The target was the TipAS antibiotic-recognition domain-containing protein from Lachnospiraceae, possibly a single domain of it. The site was a mostly helical surface with hydrophobic side chains set among charged and polar ones, which the starting nanobody engaged chiefly through CDR1 and CDR3.

Target sequence: MASKRFEKGSEEWQMFREYWALCQQFWELEDNDEYWEQVIYSTNEFYKKYKENNEIFAKEIALALVDTLDKKSKKEKEP

Starting nanobody: QVQLVESGGGLVQAGGSLRLSCAASGRTFRYYAAGWFRQAPGKEREFVAAISSSGGSTYYADSVKGRFTISRDNAKNTVYLQMNSLKPEDTAVYYCAALASLEDPGDEGAYWYWGQGTQVTVSS

This is the structural model for those sequences.
């Protein structure tokens, strides 16, 4: 099966780079409203930037990050 | 992770009232804005109302202004749509949805989570 190469500088390449940075930005969880407001805001800004040409994928990975951080916060709170 | 479940739909006479509820699961729901959409048979889904995460800002479609009121109770993780002075043209399936910001509350693509819908039927 043919594969697609994401060329350096392409939209897909930029999207994955920015997603990586977004994940790193929030990977250290905080238990406060300011942190979660920023998680929601920043992931939405990521989605809006990439939705024109990659709506389905950008939405799914934005949701995946928020849901992952939420699940991680539940694990840290469980005794 | 956020799951939305609507309730409160049913059959009502024109001029009557109904209150829809949207119960959310998930601890992050209170950081989302929320909205209501509706879809009549054979028609496109249309925006009804939206509310900010804090409840401080509300938006309404022109067709429902003055008759419908959106509200939320973050302690109960619930959003409400109070529908008064109902008309036959309000007959539709009503959907609850959540979005990250209210920049364009009528844009369905901005909404990240959707409920299954609840039927509202207004008889003449």
């Amino acid at each position: 099966m043919a594969s697609k190469r994401f060329e350096k500088g392409s939209e897909e390449w930029q999207m994955f780079r920015e997603y990586w940075a977004l994940c790193q930005q929030f990977w250290e969880l905080e238990d406060n409203d300011e942190y979660w407001e920023q998680v929601i805001y920043s992931t939405n800004e990521f989605y809006k930037k990439y939705k024109e040409n990659n709506e389905i994928f950008a939405k799914e990975i934005a949701l995946a990050l928020v849901d992952t951080l939420d699940k991680k916060s539940k694990k840290e709170k469980e005794p | 992770q956020v799951q939305l479940v609507e309730s409160g739909g049913g059959l009502v006479q024109a001029g009557g009232s109904l209150r829809l509820s949207c119960a959310a699961s998930g601890r992050t729901f209170r950081y989302y804005a929320a909205g209501w959409f509706r879809q009549a048979p054979g028609k496109e889904r249309e925006f009804v109302a939206a509310i900010s995460s804090s409840g401080g800002s509300t938006y309404y479609a022109d067709s429902v202004k003055g008759r419908f009121t959106i509200s939320r109770d973050n302690a109960k993780n619930t959003v409400y749509l109070q529908m008064n002075s109902l008309k036959p043209e309000d007959t539709a399936v009503y959907y609850c949805a959540a979005l990250a910001s209210l920049e364009d509350p009528g844009d369905e693509g901005a909404y990240w989570y959707w409920g299954q819908g609840t039927q509202v039927t207004v008889s003449s």

All structures and effects on binding were computed, not measured. Nanobody residues were numbered sequentially along the chain. Each trial was compared with the reference, the best design up to that point.

## Trial 1: W112E

In CDR3, W112 lay against target T43, N44 and L63. Its replacement with glutamate was disfavored by the calculation, and the variant could not be placed reliably on the target. A charged side chain was probably a poor substitute for a broad ring covering a partly hydrophobic surface.

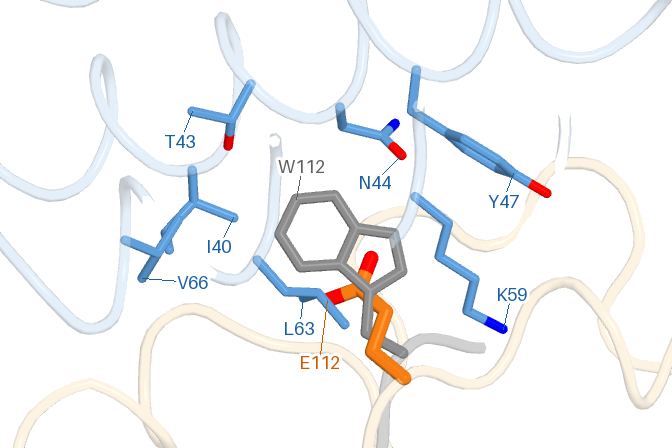
W112E near target T43, N44 and L63, with the old side chain in gray, the new one in orange and target residues in blue. These views use one predicted model apiece and draw its polar contacts as dashes; the text counts only contacts that most of the models share.

## Trial 2: Y31T

CDR1 residue Y31 hydrogen-bonded to target D33 and rested against D33, W36 and E37. The threonine variant underperformed in silico, and its position on the target was uncertain. Threonine retained a hydroxyl but probably lacked the reach and surface of the tyrosine ring.

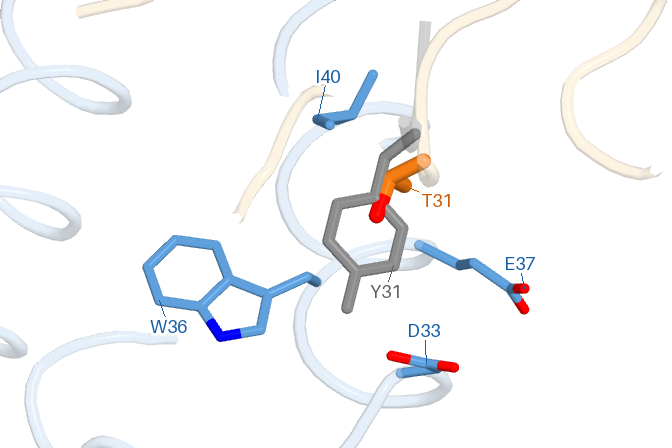
Y31T with target D33, W36, E37 and I40.

## Trial 3: R27Y/S101N

R27 in CDR1 formed a salt bridge with target D70 and a hydrogen bond with S73, close to the like-charged K77. S101 in CDR3 only grazed target N44. Together, the replacements were predicted to diminish binding, and no dependable binding geometry emerged. Losing the arginine's charge may have mattered, but neither replacement was tested alone.

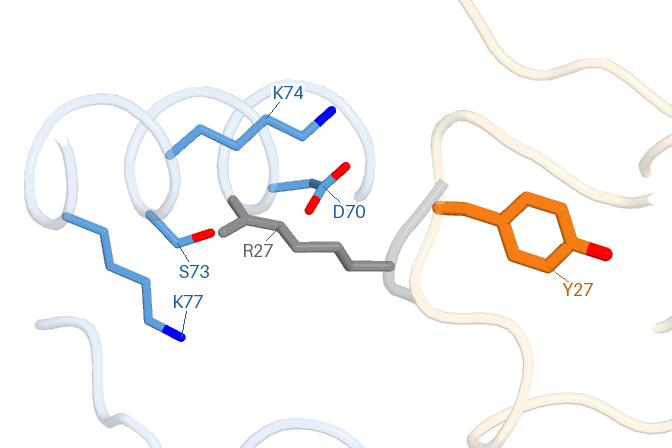
R27Y, with the variant laid onto the earlier design's pose, near target D70, S73, K74 and K77.

## Trial 4: G109V

G109 in CDR3 had only marginal contact with target Y47 and K59. Valine left predicted binding essentially unchanged. V109 touched target E55 and made a backbone hydrogen bond to Y47, while the backbone of framework Q1 bonded to target D70. These additions brought no evident benefit, and the starting design remained the reference.

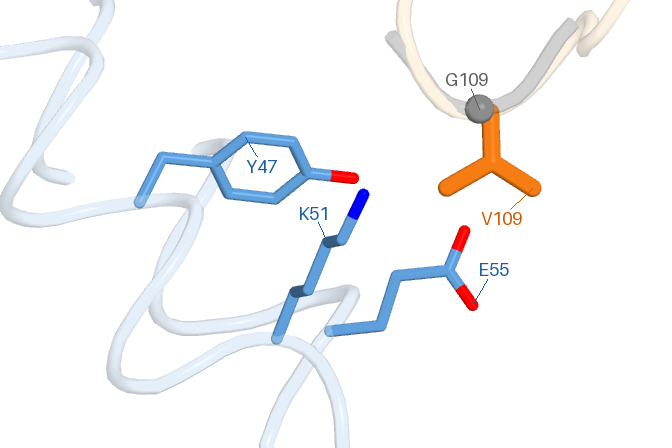
G109V with target Y47, K51 and E55.

## Trial 5: Y32H

Y32 in CDR1 sat against target I40. The calculation had no clear preference between histidine and tyrosine. H32 kept the I40 contact, and nanobody R27 gained one with target W36. A smaller polar ring apparently served about as well as the original.

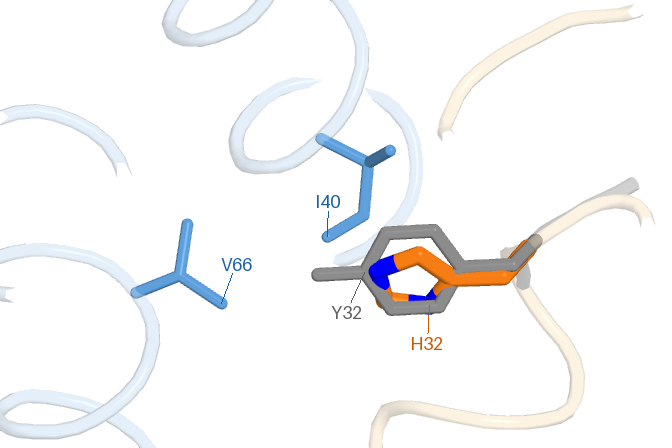
Y32H with target I40 and V66.

## Trial 6: Y111M

Y111 in CDR3 hydrogen-bonded to target K59 through its backbone. The methionine variant performed on a par with the reference in silico. The bond persisted, suggesting that the main chain mattered more here than the ring.

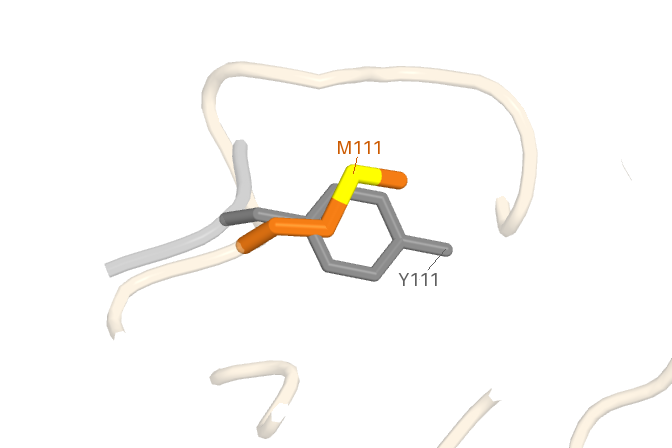
Y111M, with no target residue close enough to be drawn.

## Trial 7: Y32F

This replacement removed the hydroxyl from Y32, the CDR1 ring beside target I40. It was predicted to boost binding, and the variant became the reference. F32 contacted both I40 and V66 of the target. Elsewhere, the G109 backbone bonded to target K59, W112 reached target A62 and Y113 settled against target D67, while R27 lost its bond to target S73. A wholly nonpolar ring probably suited the aliphatic I40 and V66 better than either tyrosine or histidine.

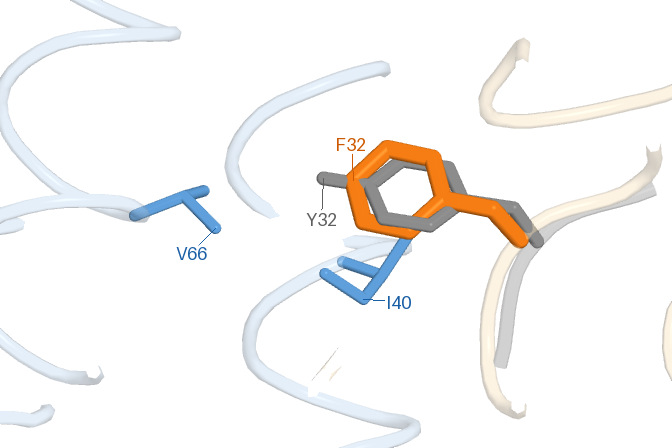
Y32F with target I40 and V66.

## Trial 8: S101D

CDR3 residue S101, which only brushed target N44, was replaced with aspartate. The variant outperformed the reference in silico and took its place. D101 hydrogen-bonded to target N44 and formed a salt bridge with K48, and nanobody T28 gained a hydrogen bond to target D70. The new polar interactions apparently outweighed any repulsion from target E45 nearby.

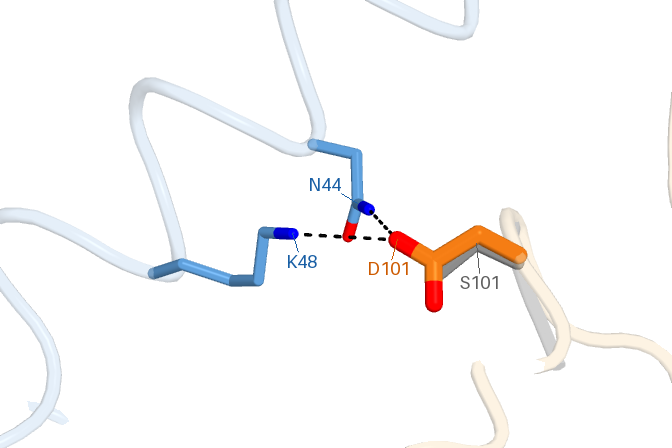
S101D with target N44 and K48.

## Trial 9: A100I/G109N

In CDR3, A100 touched target N44 and the G109 backbone bonded to target K59. The calculation strongly disfavored the double replacement. I100 contacted target I40 as well as N44, and N109 kept the backbone bond. However, nanobody E103 lost its salt bridge with target K48, and the bond from T28 to target D70 gave way to one from the Q1 backbone. Added bulk may have shifted CDR3, although the two effects could not be separated.

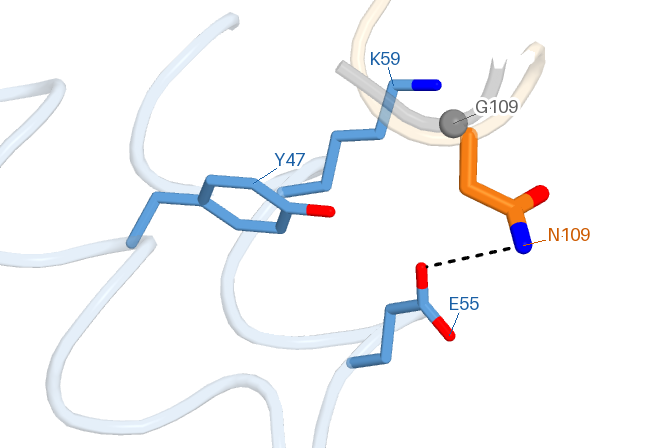
G109N with target Y47, E55 and K59.

## Trial 10: Y31K

Lysine replaced Y31, the CDR1 residue that covered target D33, W36 and E37 and hydrogen-bonded to D33. Predicted binding diminished sharply. K31 formed salt bridges with target D33 and E37 and touched I40, but no longer met W36. Target D70 again bonded to the Q1 backbone instead of T28. Complementary charge apparently could not make up for losing the ring against W36.

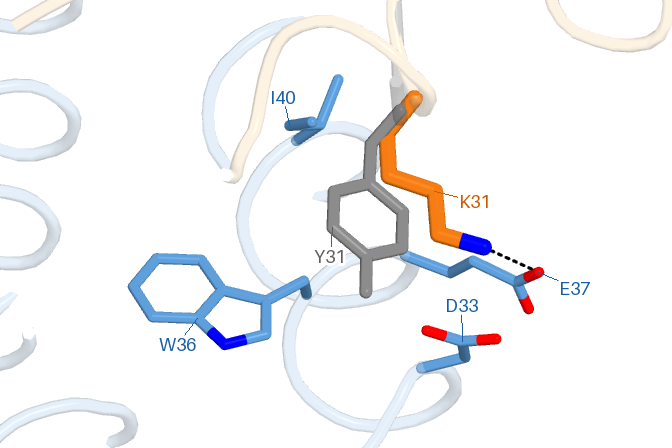
Y31K with target D33, W36, E37 and I40.

## Trial 11: T28F

T28 in CDR1 lay against target W36 and D70 and hydrogen-bonded to the latter. Phenylalanine was disfavored by the calculation. F28 touched both residues but could not form the hydrogen bond. The Q1 backbone bonded to target D70, and W112 lost contact with target A62. The ring may have been too bulky for this space.

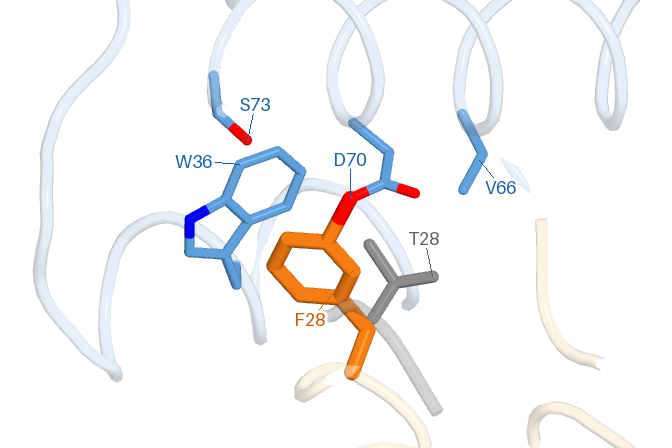
T28F with target W36, V66, D70 and S73.

## Trial 12: T28I/G109S

T28 contacted target W36 and hydrogen-bonded to D70, while G109 held target K59 through its backbone. The pair of replacements was favored by the calculation and was carried forward into the new reference.

I28 stayed against target W36 and D70 without the hydrogen bond. S109 made backbone bonds to target Y47 and K59 and a further hydrogen bond to K51. Nanobody D107 gained a salt bridge with target K51, while W112 lost its contact with target A62. A compact hydrophobic group beside W36 and a richer polar network in CDR3 were both plausible contributors, but this trial did not distinguish them.

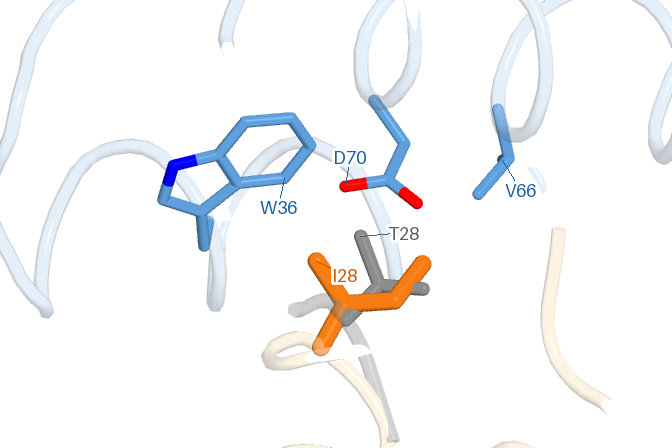
T28I with target W36, V66 and D70.

## Trial 13: S109G/Y111P

In CDR3, S109 hydrogen-bonded to target Y47, K51 and K59, and the Y111 backbone bonded to K59. The variant was comparable to the reference in silico and was not retained. Both positions kept their backbone bonds to K59, but position 109 lost those to Y47 and K51. W112 exchanged contact with target V66 for K59. The serine's extra bonds thus appeared dispensable, unless the proline offset their loss.

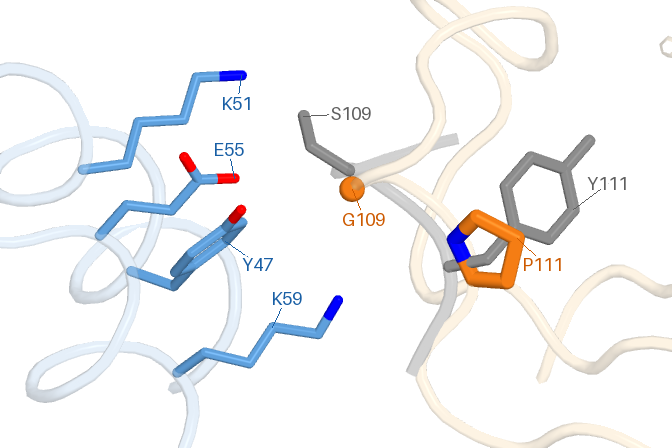
S109G/Y111P with target Y47, K51, E55 and K59.

## Trial 14: Y31V/S109N

Y31 spanned target D33, W36 and E37, and S109 bonded to target Y47, K51 and K59. This combination underperformed by a wide margin in silico. V31 touched W36 and E37 but lost D33. N109 kept the backbone bonds and hydrogen-bonded to target E55 instead of K51, while nanobody D107 lost its salt bridge with K51. Removal of the tyrosine was a likely cause, given the earlier trials, but asparagine could also have contributed.

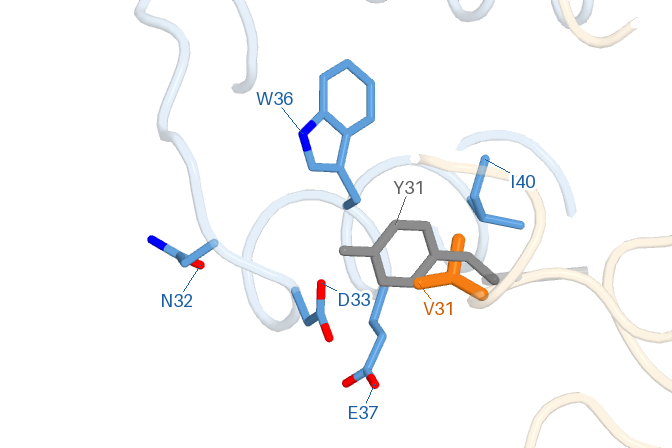
Y31V with target N32, D33, W36, E37 and I40.

## Trial 15: L99S

L99 in CDR3 had no persistent contact with the target. Serine made little difference to predicted binding. It too stayed clear of the target, which probably explained the tolerance, although nanobody E103 moved near the like-charged target E45.

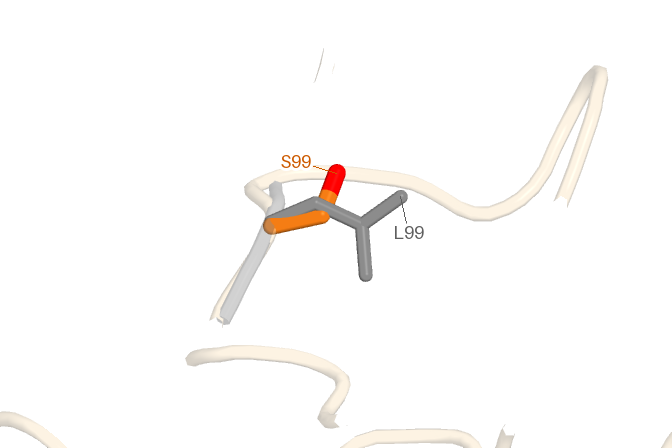
L99S, with no target residue near enough to be drawn.

## Trial 16: Y113I

Y113 in CDR3 leaned on target L63 and hydrogen-bonded to D67. Isoleucine was neither favored nor disfavored by the calculation. I113 preserved the L63 contact without the hydrogen bond, and W112 touched target A62 in place of V66. Hydrophobic contact with L63 seemed sufficient at this position.

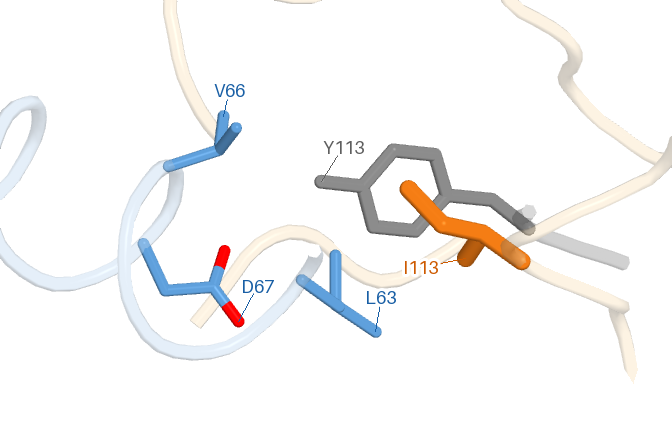
Y113I with target L63, V66 and D67.

## Trial 17: A100P/Y111D

Within CDR3, A100 sat against target N44 and the Y111 backbone bonded to target K59. The replacements were jointly predicted to diminish binding. Both interactions survived, and the only contact lost was between W112 and target V66. The contacts did not clearly explain the outcome or point to either replacement.

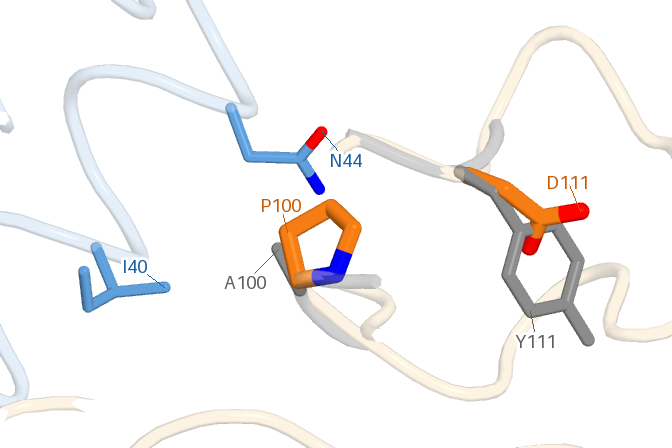
A100P/Y111D with target I40 and N44.

## Trial 18: Y31R

Arginine replaced Y31, which bonded to target D33 and lay across W36 and E37. The variant was heavily disfavored by the calculation. R31 formed a salt bridge with target D33 and touched W36 and I40, but it lost E37, and neighboring nanobody R30 lost its own bridge to D33. The arginines may have competed for that carboxylate. Since contact with W36 persisted, the tyrosine's particular shape and hydrogen bond probably mattered more than simply reaching that residue.

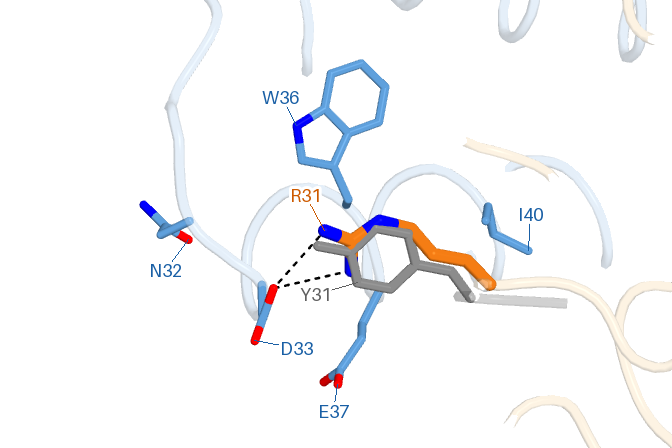
Y31R with target N32, D33, W36, E37 and I40.

## Trial 19: I28N

I28 in CDR1 rested against target W36 and D70. With asparagine, the design markedly underperformed in silico. N28 still touched W36 and hydrogen-bonded to D70, as did the Q1 backbone. These bonds apparently did not compensate for the lost hydrophobic surface. Together with the phenylalanine result, this suggested a preference for a compact, branched, nonpolar side chain.

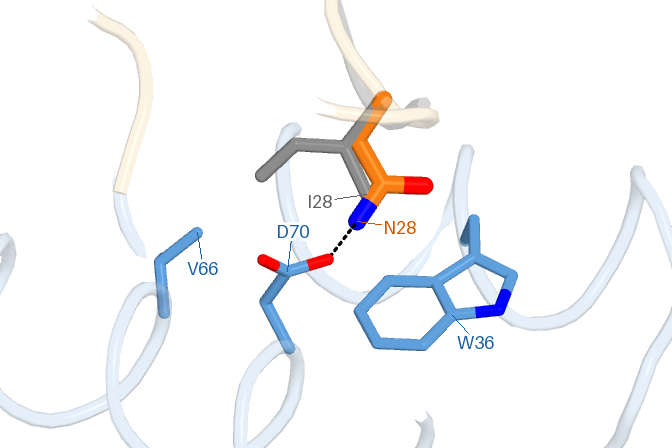
I28N with target W36, V66 and D70.

## Final design

The best design was the reference established in trial 12, carrying T28I/Y32F/S101D/G109S. It far outperformed the starting nanobody in silico, although its interface was predicted with only moderate confidence.

Final sequence: QVQLVESGGGLVQAGGSLRLSCAASGRIFRYFAAGWFRQAPGKEREFVAAISSSGGSTYYADSVKGRFTISRDNAKNTVYLQMNSLKPEDTAVYYCAALADLEDPGDESAYWYWGQGTQVTVSS

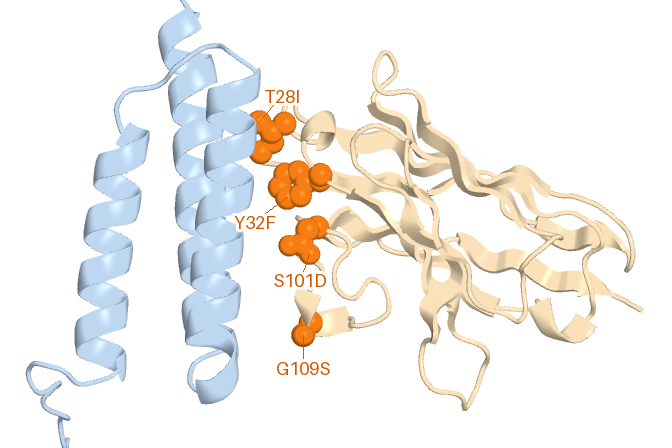
The final complex, with the target in pale blue, the nanobody in pale orange and side chains that differ from the start as orange spheres.

## What the predictions favored

In CDR1, the predictions favored tyrosine at position 31 against target D33, W36 and E37, isoleucine at 28 beside target W36, and phenylalanine at 32 on target I40. In CDR3, they favored keeping W112 over target T43, N44, L63 and V66, and placing aspartate at 101 to meet target N44 and K48. Salt bridges from nanobody R30, E103 and D107 to target D33, K48 and K51, respectively, accompanied these contacts but were not tested directly.

Nanobody positions 109 and 111 bonded to target K59 through the backbone and tolerated several side chains. Position 99 accepted serine, and position 113 accepted another hydrophobic residue against target L63.

The predictions argued against short or basic side chains at nanobody position 31, phenylalanine or asparagine at 28, and glutamate at 112. Replacements of R27 or A100, asparagine at 101 or 109, and aspartate at 111 appeared only in disfavored pairs, so the evidence against them was weaker. Overall, new polar bonds did not make up for predicted binding lost with a well-fitted aromatic or hydrophobic side chain.